Designing a minibinder against LpqH

A phenylalanine lies on the face of a beta sheet in LpqH, a lipoprotein from Mycobacteriaceae, and both helices of a 66-residue minibinder close over its ring. From that starting design, a script makes one edit at a time, and each candidate is compared with the reference, the best design so far. None of these binders has been made or tested, so all structures and outcomes are computed.

Target sequence: MPPGTAQVTINDHALPETHAVKCVPMGSLTAVTTGDSAVGTNAFVSNESALTAKSVNISNLGGFTGSFADGLQGAAGVTLQGYTYTIRGRAEGFDTDNASLRAVGTFTIKVAC

Starting binder: NDSDSAAKKAEELLKKQKRLLKKFRENSSSSSSSSDDGDDDDEYAILLKKLNRAFRRFVDKVAEAS

A model of the two together, with the target as the first chain:
Amino acid sequence: MPPGTAQVTINDHALPETHAVKCVPMGSLTAVTTGDSAVGTNAFVSNESALTAKSVNISNLGGFTGSFADGLQGAAGVTLQGYTYTIRGRAEGFDTDNASLRAVGTFTIKVAC
Amino acid sequence: NDSDSAAKKAEELLKKQKRLLKKFRENSSSSSSSSDDGDDDDEYAILLKKLNRAFRRFVDKVAEAS
């Protein structure tokens, strides 16, 4: 996967490939973003020990808005092959078009840094 | 250095996210099914959207400073 490319799947629906990608190192954390603040993802990954996700935030993708928060809600795992992160798990949130409908959003976020 | 300062601020955001979402869950549970469903669900959506926006603004600011 070319650097600066992301592939996001929400609830088994693959979304269009995007080049709106940032990979921002912050000490032992790396912030990985796709899209923008209205439509996109933002994940914080730690390599302090094992490679783990601390937060995965999803905004209006696949009709879903929600978050994984380590130690509180959802679940996520992270792998790194070459320059490509794969962040996979599930988040808790709501149907973006119907906020009264709470939902679980499964996600697979592949980002080539 | 800047990287270490950004890491500390990121940890603060992670803690804030957990604290606010946990508090919301506890309030919702104690209120048993909140019959005014629109207000509670709107509040949850507002909180999640606000938190998501805060994380993204922070990351974008750090990226611009580098």

The phenylalanine is the target's F44, part of a nonpolar patch with V24, M26 and A31. The binder covers the ring with A10 and L14 from its first helix and F55, F58 and V59 from its second. Farther along, the first helix reaches the target's L72 and the second its F94.

Carrying G38E, the binder is predicted to bind like the reference. Position 38 is in the second helix, and neither glycine nor glutamate keeps steady contact with the target there. The new charge has no evident partner, and the edit is dropped.

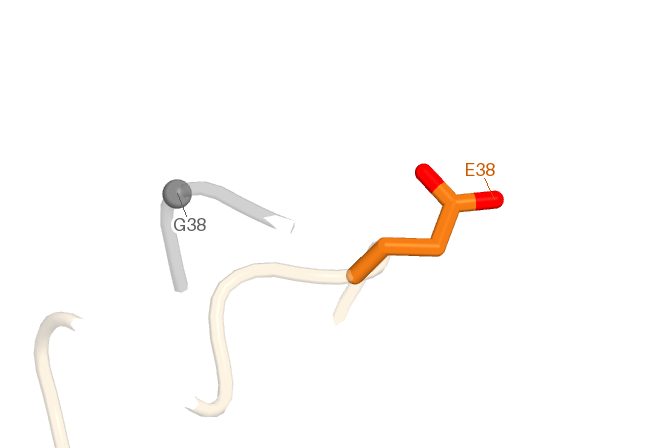
G38E, with the old binder laid onto the new pose and no target residue near enough to draw; close-ups show the old side chain in gray, the new one in orange and target residues in blue. Each close-up shows one of several predicted models, with close polar atoms joined by dashes; the discussion ignores those that don't recur across predictions.

If K22R is applied to the binder's first helix, predicted binding stays flat. Lysine rests against the target's L72, and so does arginine. Both offer a leucine a long hydrocarbon stem, which may make them interchangeable here. Lysine stays.

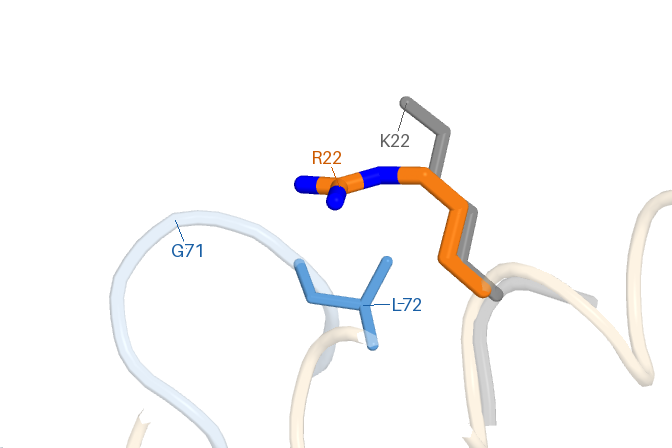
The binder's K22R beside the target's G71 and L72.

The candidate with A7V is a comparable predicted binder to the reference. Valine meets the target's M26 from the first helix, as alanine does. Elsewhere the binder's A63 gains contact with the target's V24, while its E11 leaves the target's L29. The extra nonpolar bulk brings no clear return and is not kept.

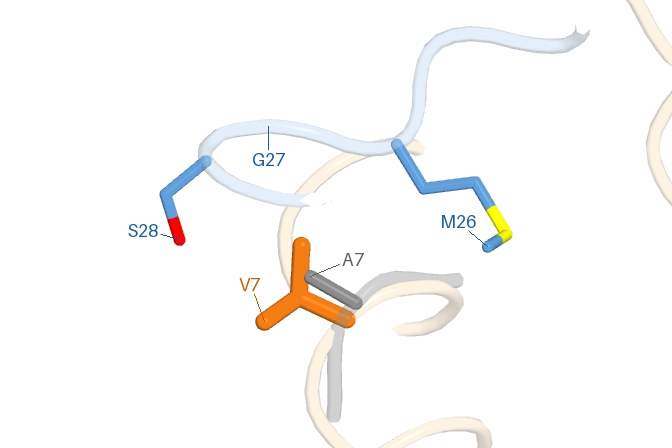
A7V near the target's M26, G27 and S28.

Next is F58R, and the computed verdict is a loss. Phenylalanine in the second helix lies against the target's M26 and F44, whereas arginine only grazes M26. The binder's A6 and A10 also lose their contacts with M26 and F44 respectively, though its V59 picks up M26. A charged, flexible side chain is probably a poor substitute for a ring on this greasy surface.

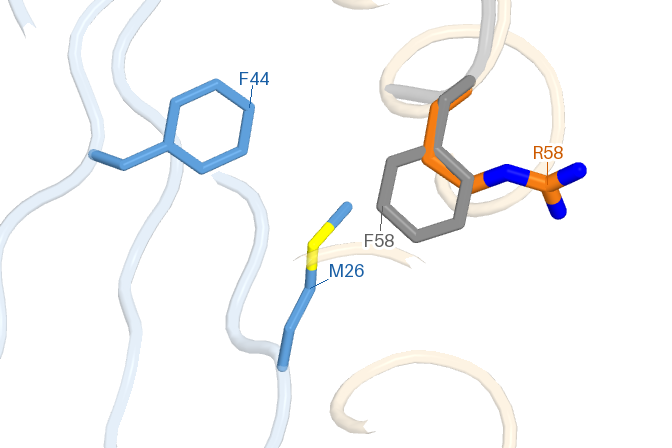
F58R with the target's M26 and F44.

The D41A edit seems to do nothing to predicted binding. Aspartate, early in the second helix, touches the target's S100 and forms a salt bridge with its R102. Alanine keeps the first contact and gives up the second. The bridge apparently contributes little, as is common when water competes for both charges. The reference is unchanged.

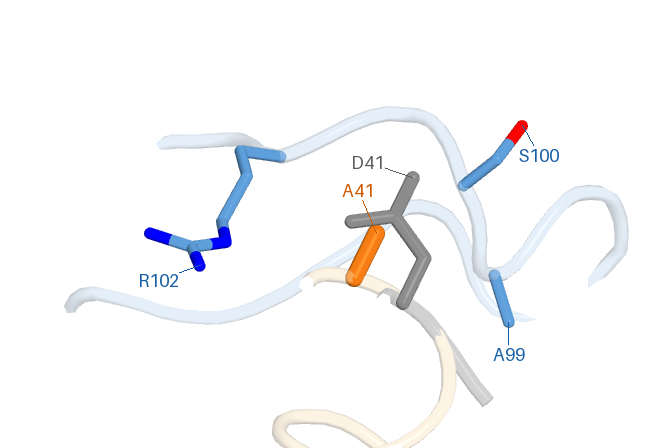
D41A near the target's A99, S100 and R102.

With F55Y, the binder is expected to bind worse than the reference. Tyrosine keeps the phenylalanine's contact with the target's F44 and also reaches its N57, so an added contact is not necessarily a benefit. The hydroxyl may crowd this spot on the second helix, or be shielded from water without finding a hydrogen bond partner. Phenylalanine stays.

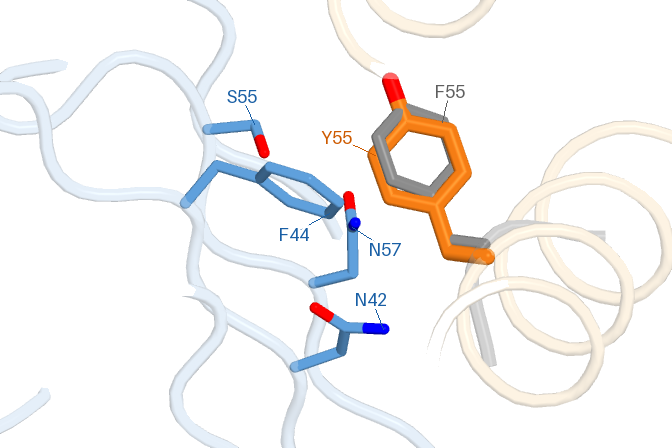
F55Y among the target's N42, F44, S55 and N57.

If the binder takes A63I, its computed binding holds level. Late in the second helix, alanine only brushes the target's K22 and V24, while isoleucine settles against both. The binder's Y44 also gains a hydrogen bond to the target's Q73. However, the binder's V59 and V62 lose V24, and its D60 loses a salt bridge with the target's K22. This looks like an even trade, and it is not carried forward.

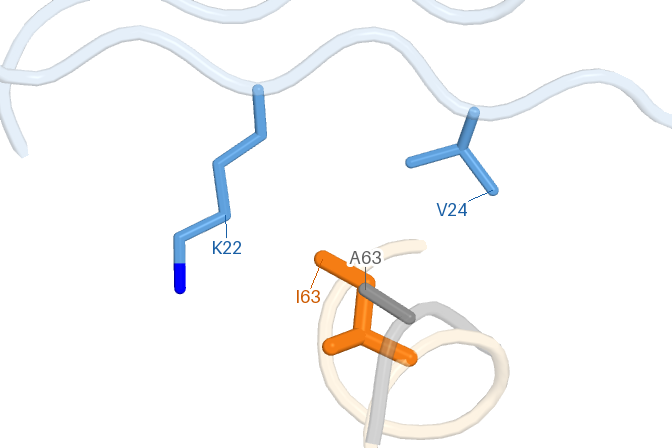
A63I with the target's K22 and V24.

A6S gives a candidate predicted to match the reference. Serine lies against the target's M26 just as alanine does, near the start of the first helix. The two are close in size, and the added hydroxyl seems to be tolerated without being useful, so alanine remains.

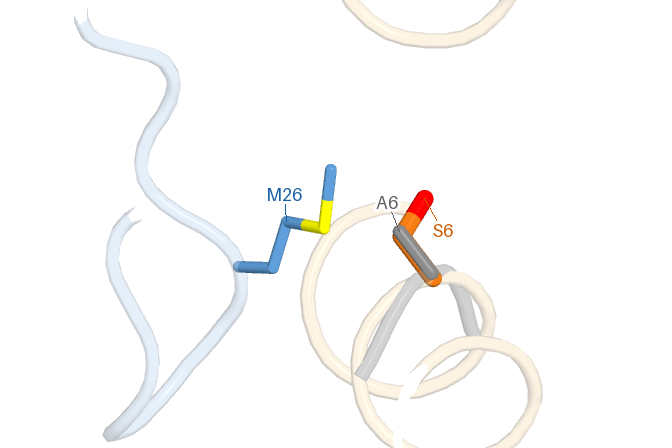
A6S beside the target's M26.

For A10N, the predicted verdict is a loss. Alanine in the first helix sits against the target's F44, and asparagine touches M26 and L29 as well. The binder's R56 gains the target's N42, but its F58 comes off F44, and its K18 and R25 lose their contacts with the target's L72. A larger, polar group wedged into the nonpolar patch plausibly shifts the helix, with effects far from the edit.

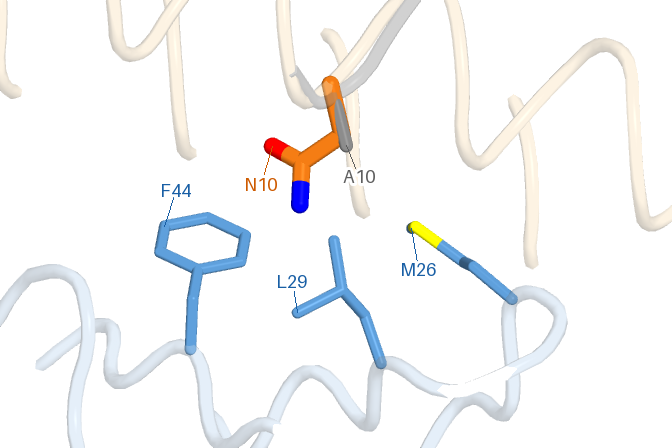
A10N among the target's M26, L29 and F44.

The A6E edit appears to make no difference to modelled binding. Glutamate makes only glancing contact with the target's M26, where alanine rests against it. Together with the serine result, this suggests that position 6 is a forgiving spot at the rim of the patch. The starting design is still the reference.

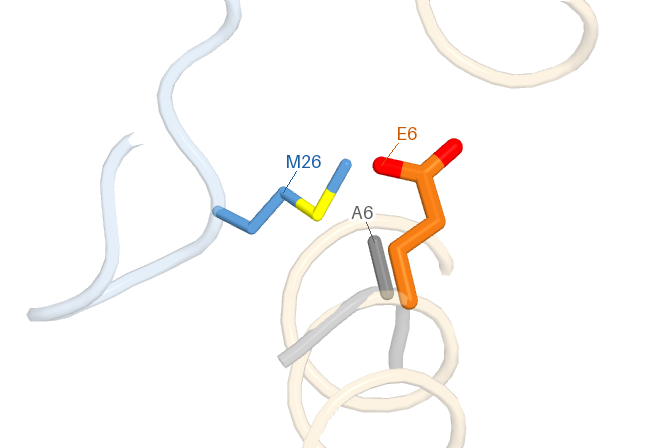
A6E beside the target's M26.

Carrying S66Q, the binder is predicted to bind better than the reference. Serine, the binder's last residue, sits just past the second helix with no steady target contact. Glutamine makes a hydrogen bond to the backbone of the target's P25, and the binder's A63 now rests on the target's V24. The longer side chain probably spans a gap that serine cannot, helping to secure this end of the binder. This candidate becomes the reference.

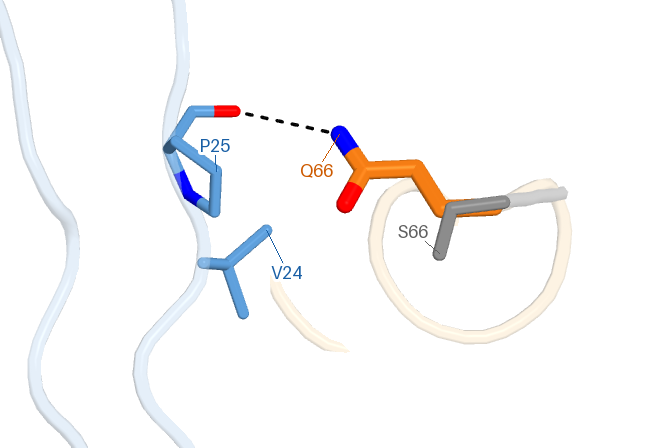
S66Q near the target's V24 and P25.

If R25P is added to the new reference, binding is expected to stay flat. Arginine, late in the first helix, has a hydrogen bond to the backbone of the target's L72 and a salt bridge with its E92. Proline loses both and only skims the target's R102. Meanwhile the backbone of the binder's F24 bonds to R102, its A10 reaches the target's M26, and its E26 comes close to the like-charged E92. The changes may cancel out, and arginine is retained.

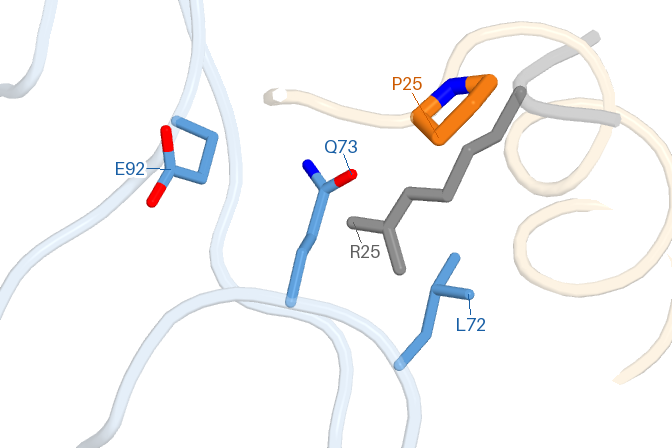
R25P near the target's L72, Q73 and E92.

The binder with D60E is comparable to the reference in predicted binding. Aspartate in the second helix forms a salt bridge with the target's K22, which the longer glutamate hardly reaches. The binder's R56 gains a hydrogen bond to the backbone of the target's T41. Either that compensates or the bridge matters little, and the edit is set aside.

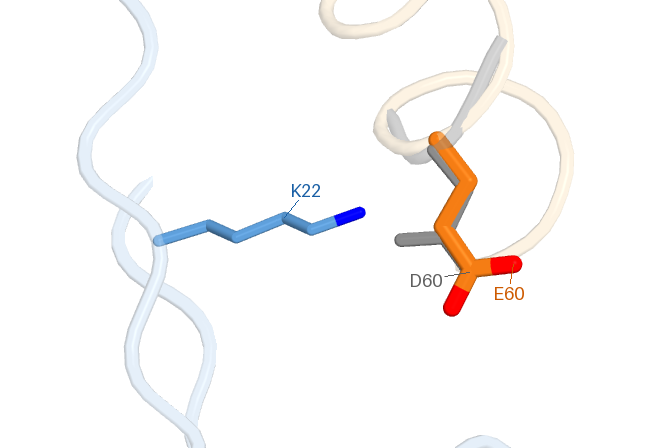
D60E beside the target's K22.

Then comes F55W, and the computed verdict is a large loss. Tryptophan still contacts the target's F44, but the binder's F58 is lifted off that ring and its N52 no longer lies against the target's N57. New contacts from the binder's Q17 and K18, to the target's S55 and G71 respectively, do not make up for it. Since tyrosine also fares worse, the likely explanation is a space that fits phenylalanine with little to spare.

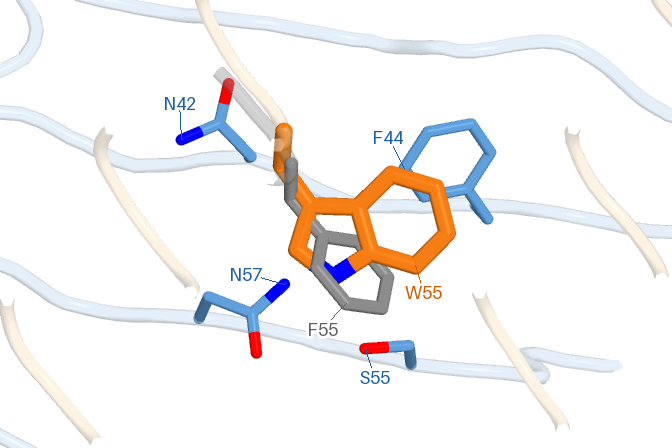
F55W among the target's N42, F44, S55 and N57.

The R56H edit seems to hurt predicted binding. From the second helix, arginine lies along the target's T33, D36 and S37 and hydrogen bonds to the backbone of T34, G35 and D36. Histidine touches the same residues but keeps only the bond to G35, with some reshuffling of contacts elsewhere. Its short ring presumably cannot match the reach and spread of donors that arginine offers this loop. Arginine stays.

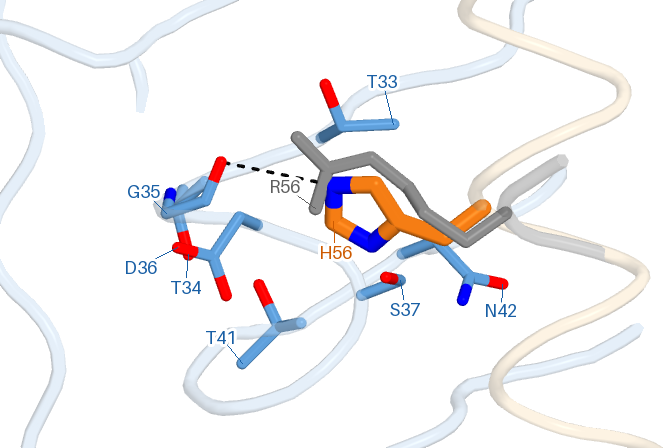
R56H beside the target's T33 to S37, with T41 and N42.

With D42L, the binder is predicted to bind better than the reference. Aspartate in the second helix only brushes the target's A99 and S100, and leucine only brushes A99. The binder's A45 gains contact with A99, while its R25 loses the salt bridge with the target's E92. The contacts do not really explain the gain. One possibility is that leucine steadies the helix, since it favors that shape more than aspartate does and breaks up a run of acidic residues. The edit is kept.

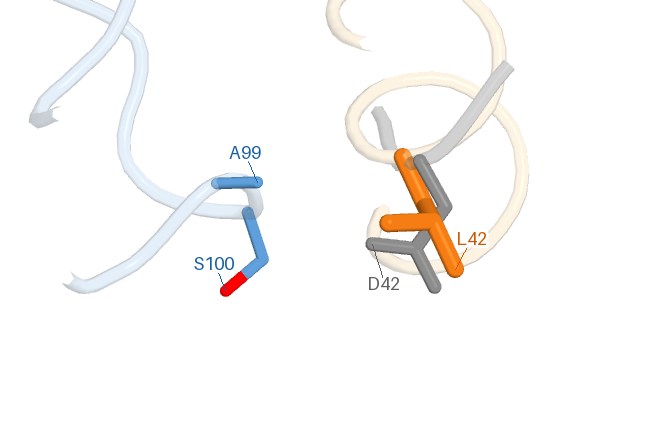
D42L near the target's A99 and S100.

The best design overall carries S66Q and D42L. It is predicted to bind far better than the starting design, and its interface is modelled with confidence.

Final binder: NDSDSAAKKAEELLKKQKRLLKKFRENSSSSSSSSDDGDDDLEYAILLKKLNRAFRRFVDKVAEAQ

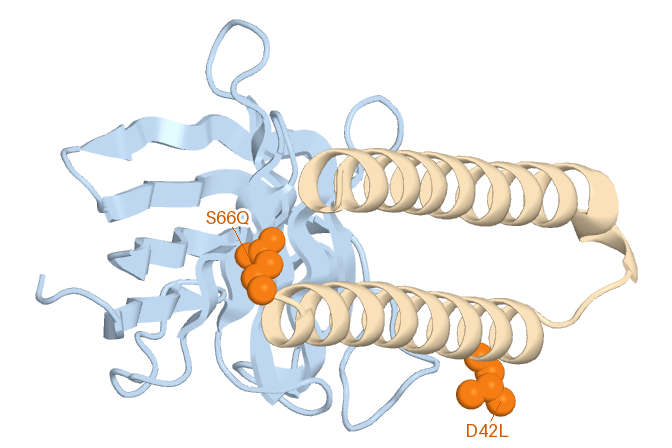
The final complex, with the target in pale blue, the binder in pale orange and the side chains that differ from the start as orange spheres.

The predictions favor a snug, nonpolar cover over the target's F44 and M26. On the binder, that means a small residue at 10, phenylalanine at 55 and an aromatic ring at 58. Its L14, V59 and V62 complete the cover, although no candidate edits them. Beside this patch, arginine at binder position 56 suits the target's backbone from T34 to D36.

At the edges, the predictions favor glutamine at binder position 66, within reach of the target's P25 backbone, and leucine over aspartate at 42. The binder's salt bridges from positions 25, 41 and 60 can each be lost with little computed cost, and positions 6, 7, 22, 38 and 63 tolerate the edits tried. The things to avoid lie mostly around the target's F44: a bigger ring at binder position 55, a charge at 58 or a larger polar group at 10, along with a shorter side chain such as histidine at 56.